# Mutating a minibinder against flagellar FliJ

The target is the flagellar protein FliJ from Paenibacillus: MRGFQYALQKVLDLKTNEKKQAEWILSEAVGDLMTKESQLQQCTADLLHAREELQRHVDARASASSLQVWQQYIAYMESQVDLANERVSAAEANVQNKQGELAVRMTDEKVWTKAREKAEAQFNQQLAAWEQNELDELATVRYHMAAR

The starting design is a 77-residue minibinder: MSELQKLVIALIDARLLFVENPEHRRKLRRMKRAAPRMGDRALKREFMRLLEELAREEKDPETQIIVRTSREVIAAQ

Predicted complex (target, then binder):
Amino acid sequence: MRGFQYALQKVLDLKTNEKKQAEWILSEAVGDLMTKESQLQQCTADLLHAREELQRHVDARASASSLQVWQQYIAYMESQVDLANERVSAAEANVQNKQGELAVRMTDEKVWTKAREKAEAQFNQQLAAWEQNELDELATVRYHMAAR
Amino acid sequence: MSELQKLVIALIDARLLFVENPEHRRKLRRMKRAAPRMGDRALKREFMRLLEELAREEKDPETQIIVRTSREVIAAQ
Repeated sequence: MRGFQYALQKVLDLKTNEKKQAEWILSEAVGDLMTKESQLQQCTADLLHAREELQRHVDARASASSLQVWQQYIAYMESQVDLANERVSAAEANVQNKQGELAVRMTDEKVWTKAREKAEAQFNQQLAAWEQNELDELATVRYHMAAR
Repeated sequence: MSELQKLVIALIDARLLFVENPEHRRKLRRMKRAAPRMGDRALKREFMRLLEELAREEKDPETQIIVRTSREVIAAQ
């Protein structure tokens, strides 16, 4: 029995490959986000440690000028955390963008898969009709031969 | 038949699987009949024009995807 061969299989394969490429690109964006989150976590931990050090200097009654230097350092560390937060936010937006691109490619592939399924169903219907006609023709020949 | 003629006919058959509008079906069938007798440059031009017309008139997302992909594939020829 002759099997179904889809005339546009190359088009479907192209859409599958585009989806796979979008999956890889999304995976890279997620990895970048994870890196940025780790950096934010480190900056936040460093800031918390610096605040603890300042408190110990306050408890030890350090000079006003010494405390002012520590406060300037903490302000710097706070700005570094803000920058890390901005980088996380940018990476999150990029992940959302790549998720949207993947959704488009998934929908494209699904539509072309449906087109292939419909073409295959038509082929199978035509084949079934042809096979039934062959059986009817054989039955007609056998009937005429028996009537002799 | 040229590779372009075969591709256009296959794309028309794929589109006909989804289209219900009788006018659109008639236009697609007319192009399918004419394609084997058209030169590649003329066929590419006329098929692209038909696809653009169908894209303007059709709101169905599945049809839009098939038409968009068909335009991309033909333009790459």

The site joins two stretches of FliJ: Leu8 and Lys15 near the N-terminus, and a helical face from about Arg105 to Ala119, where Val111, Trp112 and Ala115 lie among charged side chains. The binder meets it with helix 1, the following loop and helix 4. All structures and outcomes here are computed, and none has been measured.

Round 1. Predicted affinity for the L7Y variant goes down. The binder's Leu7, on helix 1, only grazes FliJ Leu8, and with tyrosine there the complex cannot be modelled reliably. The larger, more polar ring may fit this edge poorly. The starting design remains the current lead.

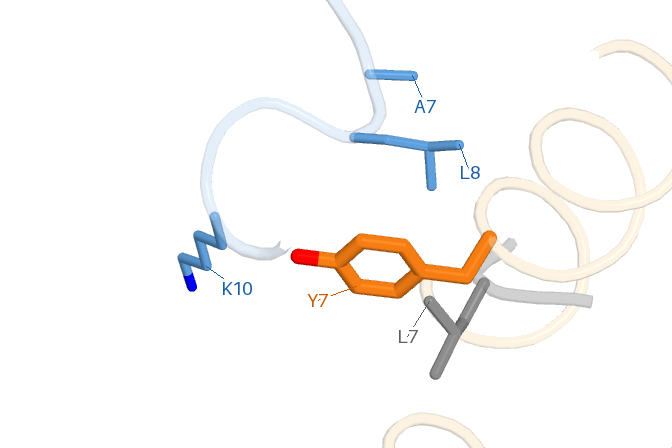
L7Y is shown with the old side chain in gray, the new one in orange, and target Ala7, Leu8 and Lys10 in blue. Here and below, any dashes link polar atoms that lie close in one sampled model; the text counts only contacts that most of the models share.

Round 2. With L11I in place, predicted binding is far weaker than for the current lead. Leu11 on binder helix 1 rests against FliJ Leu8, whereas the isoleucine variant finds no convincing placement. The two side chains are equal in size, so shape is the likely issue: isoleucine branches right beside the backbone.

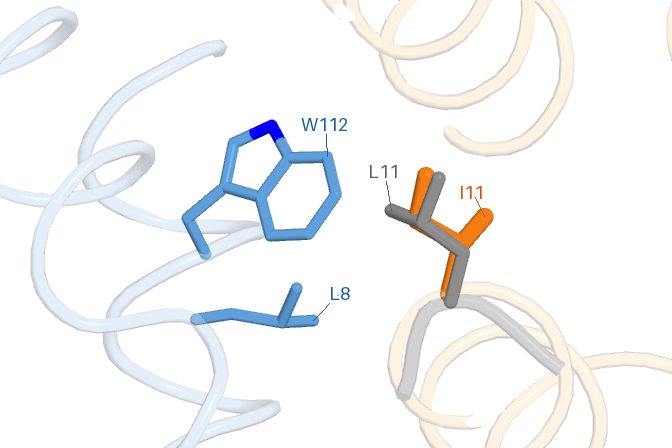
L11I is shown with target Leu8 and Trp112.

Round 3. In the variant carrying L17W and T69V, the modelled association is far weaker. The binder's Leu17 lies against FliJ Ala115, Lys118 and Ala119, with a backbone hydrogen bond to Lys118. Thr69 on helix 4 touches FliJ Lys15 and Trp112 and hydrogen-bonds to the latter. Tryptophan could crowd the first spot, and valine lacks the hydroxyl used at the second, but no dependable complex emerges and the two effects cannot be separated.

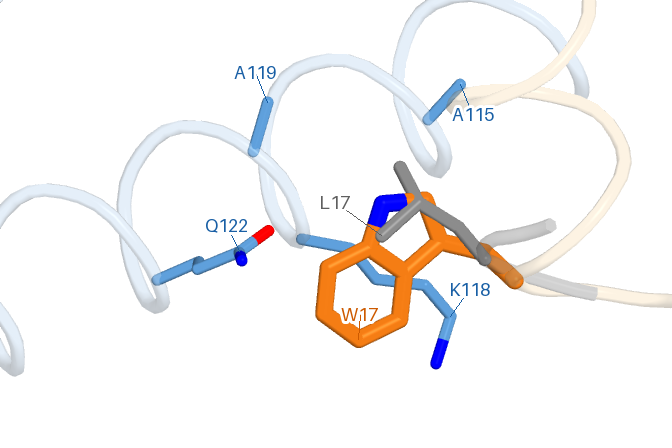
L17W is shown with target Ala115, Lys118, Ala119 and Gln122.

Round 4. The R68Q mutation seems to hurt predicted binding. Arg68 on binder helix 4 forms a salt bridge with FliJ Asp108 while sitting near FliJ Arg105, and glutamine makes no lasting contact. The bridge is apparently worth more than relief from the neighboring positive charge.

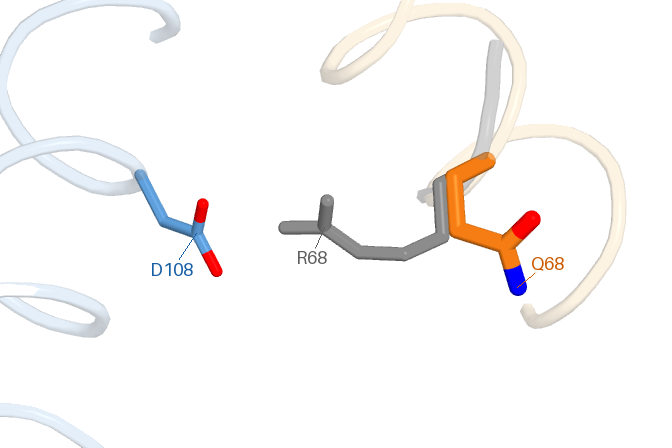
R68Q is shown with target Asp108.

Round 5. The prediction for E62D is a gain in binding. On binder helix 4, aspartate does what glutamate did, touching FliJ Val111 and forming a salt bridge with Lys114. The contacts do not explain the gain, though a shorter side chain may lose less freedom on pairing. This variant becomes the current lead.

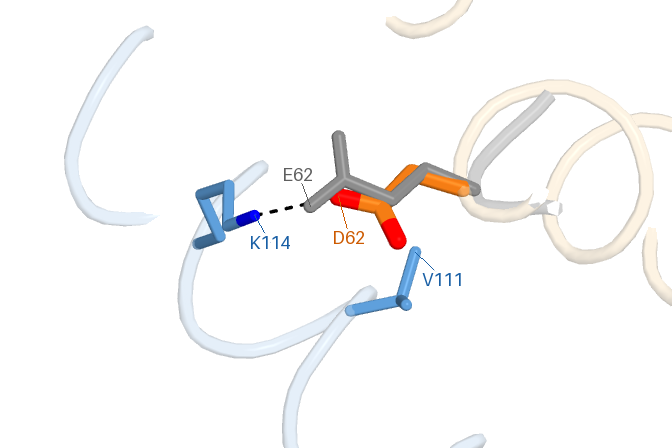
E62D is shown with target Val111 and Lys114.

Round 6. Predicted affinity for F18L with E72P drops steeply. The binder's loop residue Phe18 covers FliJ Lys114, Ala115 and Lys118, and Glu72 on helix 4 pairs with FliJ Lys15. The variant has no trustworthy bound model. Leucine offers less surface than the ring, while proline removes the charge and may distort the helix, so either could be responsible.

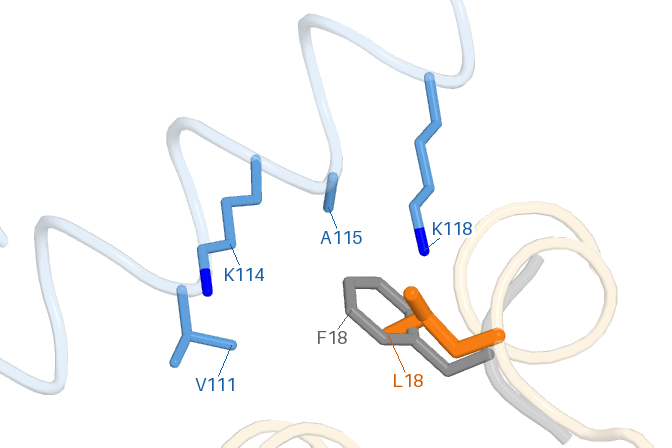
F18L is shown with target Val111, Lys114, Ala115 and Lys118.

Round 7. With M31L in place, computed binding is weaker than for the current lead. Neither residue at this position on binder helix 2 holds a contact with FliJ, so the interface offers no explanation. The binder's own packing may be affected.

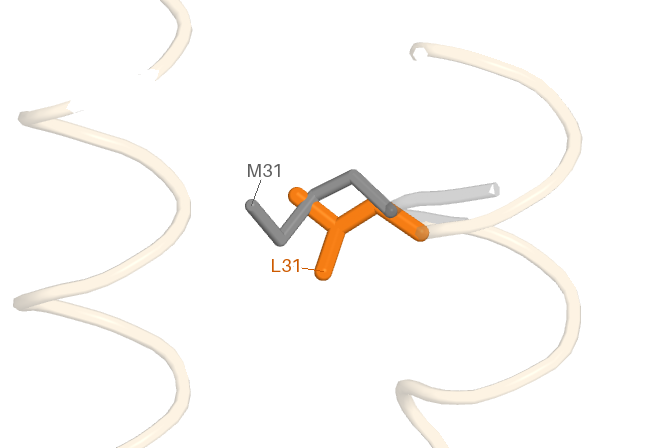
M31L is shown, with no target residue near enough to draw.

Round 8. The variant with A14T and A35V is predicted to hold FliJ more tightly. Ala14 on binder helix 1 only brushes FliJ Tyr6, Leu8 and Trp112, but threonine settles against Trp112. Position 35 on helix 2 stays off the target with either residue. Filling space beside the indole is a plausible cause, although neither mutation is tested alone. Both join the current lead.

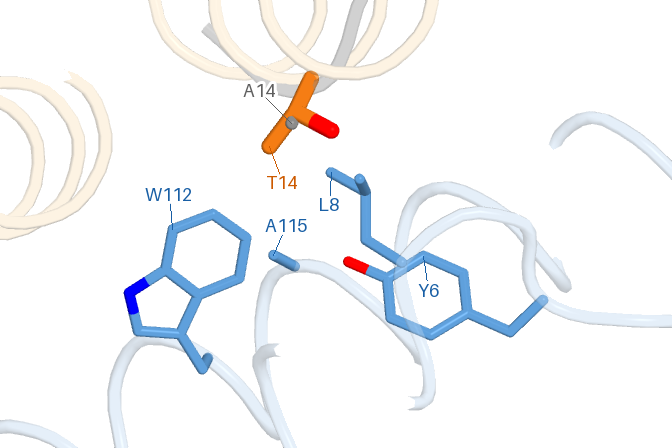
A14T is shown with target Tyr6, Leu8, Trp112 and Ala115.

Round 9. Combining L11M and V73M appears to weaken modelled binding. The binder's Met11 only skims FliJ Leu8, where leucine sat firmly, while Met73 on helix 4 packs against FliJ Val11, which valine hardly reached. Binder Thr14 gains a hydrogen bond to FliJ Tyr6, but binder Glu72 loses its salt bridge to Lys15. The losses at Leu8 and Lys15 seem to outweigh the additions.

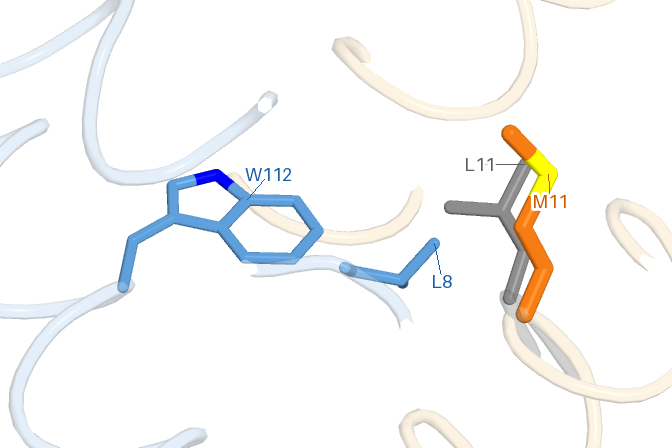
L11M is shown with target Leu8 and Trp112.

Round 10. The prediction for L11I with L17Q is a loss. On this lead, the binder's Ile11 does keep the contact with FliJ Leu8. Binder Leu17 touches FliJ Lys118 and Ala119, and glutamine retains only Lys118. A polar amide probably suits that nonpolar patch less well, but L11I fared badly alone in round 2 and may share the blame.

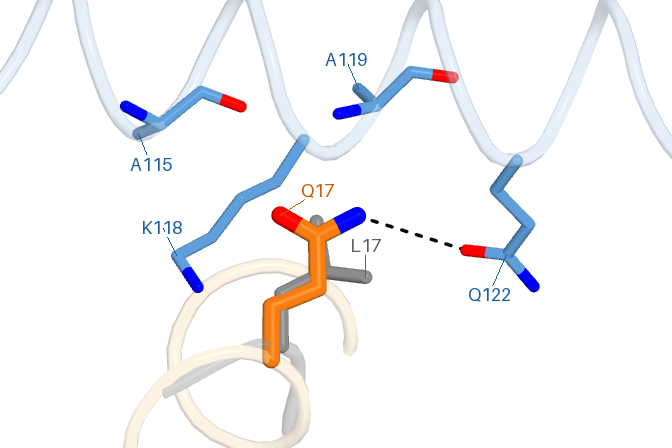
L17Q is shown with target Ala115, Lys118, Ala119 and Gln122.

Round 11. Predicted affinity for A42E with V73M stays about the same. Position 42 on binder helix 3 makes no stable target contact either way, and binder Met73 again packs against FliJ Val11. Unless the mutations offset each other, that packing buys little, which points toward L11M as the trouble in round 9. Neither mutation is kept.

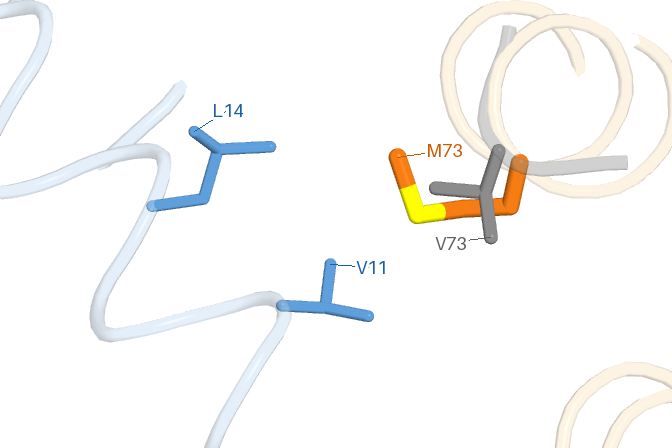
V73M is shown with target Val11 and Leu14.

Round 12. With S70L in place, binding is expected to be far weaker. Ser70 on binder helix 4 has no persistent contact with FliJ, and the leucine variant cannot be placed with confidence. The neighboring Ile66 and Thr69 both meet FliJ Trp112, so added bulk might disrupt that arrangement, though no contact demonstrates it.

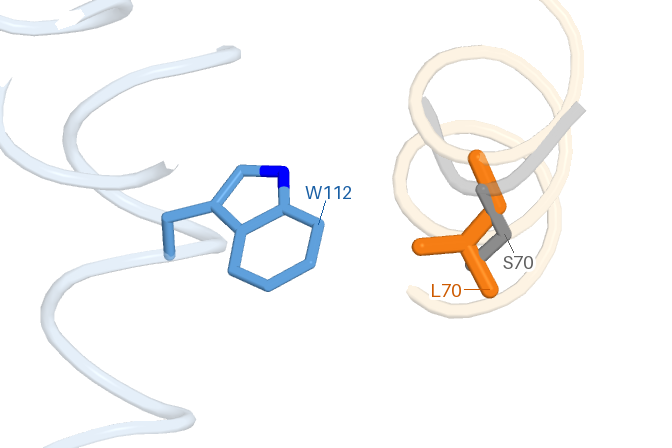
S70L is shown with target Trp112.

Round 13. In the variant with E23R and K32I, the modelled association is stronger. Both positions are on binder helix 2, and neither engages FliJ steadily before or after, so direct contacts cannot account for the result. An effect on the binder's fold or charge distribution is possible. Both mutations pass into the current lead.

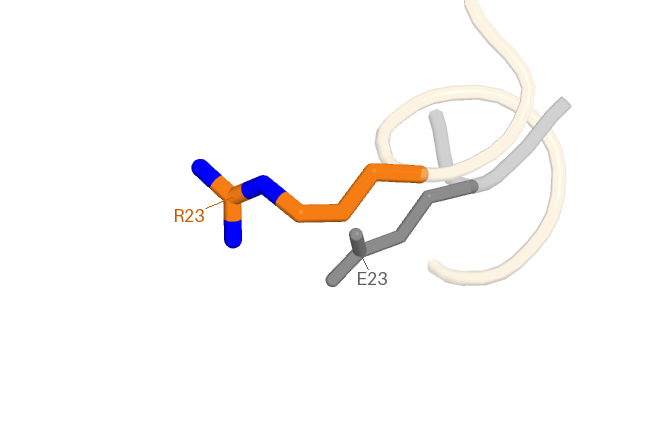
E23R is shown, with no target residue near enough to draw.

Round 14. The F18M mutation seems to reduce predicted affinity. In the current lead, the binder's Phe18 spans FliJ Val111, Lys114, Ala115 and Lys118, while methionine reaches only Lys118. A flexible hydrophobic chain apparently cannot replace a broad ring lying across the helix and its lysine stems.

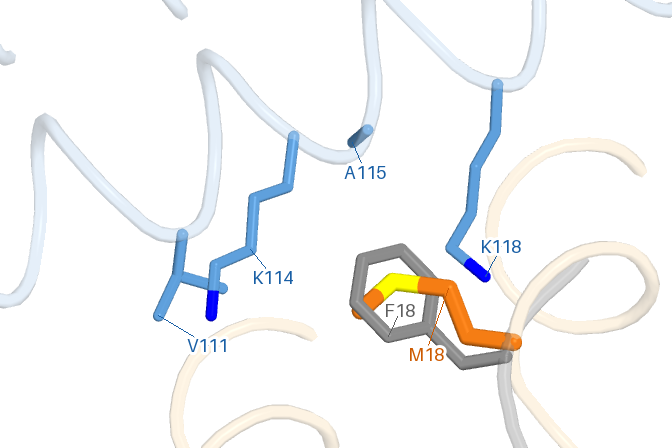
F18M is shown with target Val111, Lys114, Ala115 and Lys118.

Round 15. The prediction for F18Y with R68Y is a large loss. The binder's Tyr18 trades the phenylalanine's packing for hydrogen bonds to the backbone of FliJ Val111 and Ala115, and Tyr68 gives up the Asp108 salt bridge with nothing in return. Binder Leu17 and Val73 also lose their packing against FliJ Ala119 and Val11, respectively. This suggests a wider shift of the interface, which cannot be assigned to one mutation.

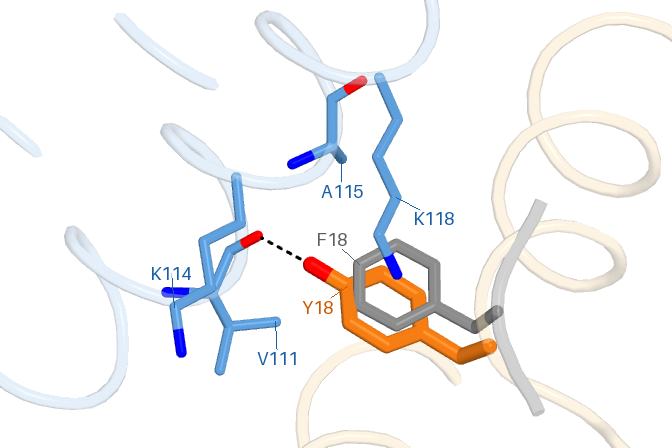
F18Y is shown with target Val111, Lys114, Ala115 and Lys118.

Round 16. Predicted affinity for D62W with I65T falls sharply. The binder's Trp62 touches FliJ Val111 and Lys114 but cannot form the salt bridge. Thr65, also on helix 4, keeps isoleucine's contacts with FliJ Asp108 and Val111 using a smaller, more polar side chain. Binder Phe18 comes away from Val111, and Ile66 from Trp112. Lost charge pairing and looser central packing probably both contribute.

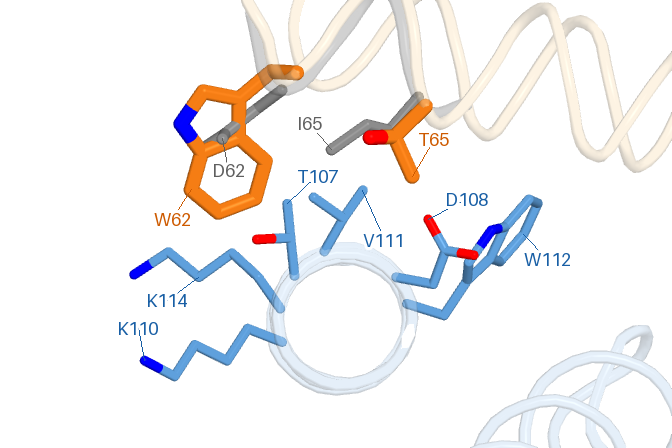
I65T and D62W are shown with target Thr107, Asp108, Lys110, Val111, Trp112 and Lys114.

The best design is the lead from round 13, carrying A14T, E23R, K32I, A35V and E62D. Its interface is modelled with confidence, and it is predicted to bind far better than the starting design.

Its sequence is: MSELQKLVIALIDTRLLFVENPRHRRKLRRMIRAVPRMGDRALKREFMRLLEELAREEKDPDTQIIVRTSREVIAAQ

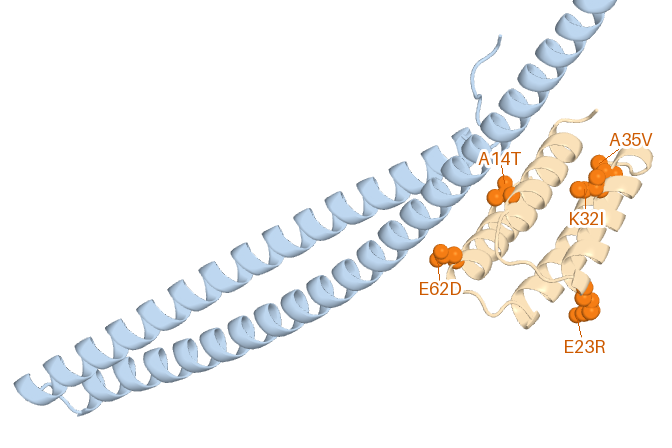
The final complex is shown with the target in pale blue, the binder in pale orange, and side chains that differ from the start as orange spheres.

Against FliJ, the predictions favor a closely fitted, mostly nonpolar center. On binder helix 1 and its loop, that means Ala10 and Leu11 against FliJ Leu8, a modest side chain such as Thr14 against Trp112, Leu17 against Lys118, Ala119 and Gln122, and a phenyl ring at position 18 across Val111 to Lys118. On helix 4, Ile65 and Ile66 cover the target's Val111 and Trp112 region, Thr69 hydrogen-bonds to Trp112, and Val73 suffices at Val11.

Around that center they favor complementary charges: binder Asp62, in preference to glutamate, for FliJ Lys114, Arg68 for Asp108, and Glu72 for Lys15. Binder helix 2 can shift the prediction either way without a steady target contact. The predictions argue against giving up the salt bridges, replacing the binder's Leu11 or Phe18 even with similar residues, and adding bulk at binder positions 7 or 70. Tryptophan at 17 or 62, glutamine at 17, threonine at 65, valine at 69 and proline at 72 also look unfavorable, though each is seen only alongside another mutation.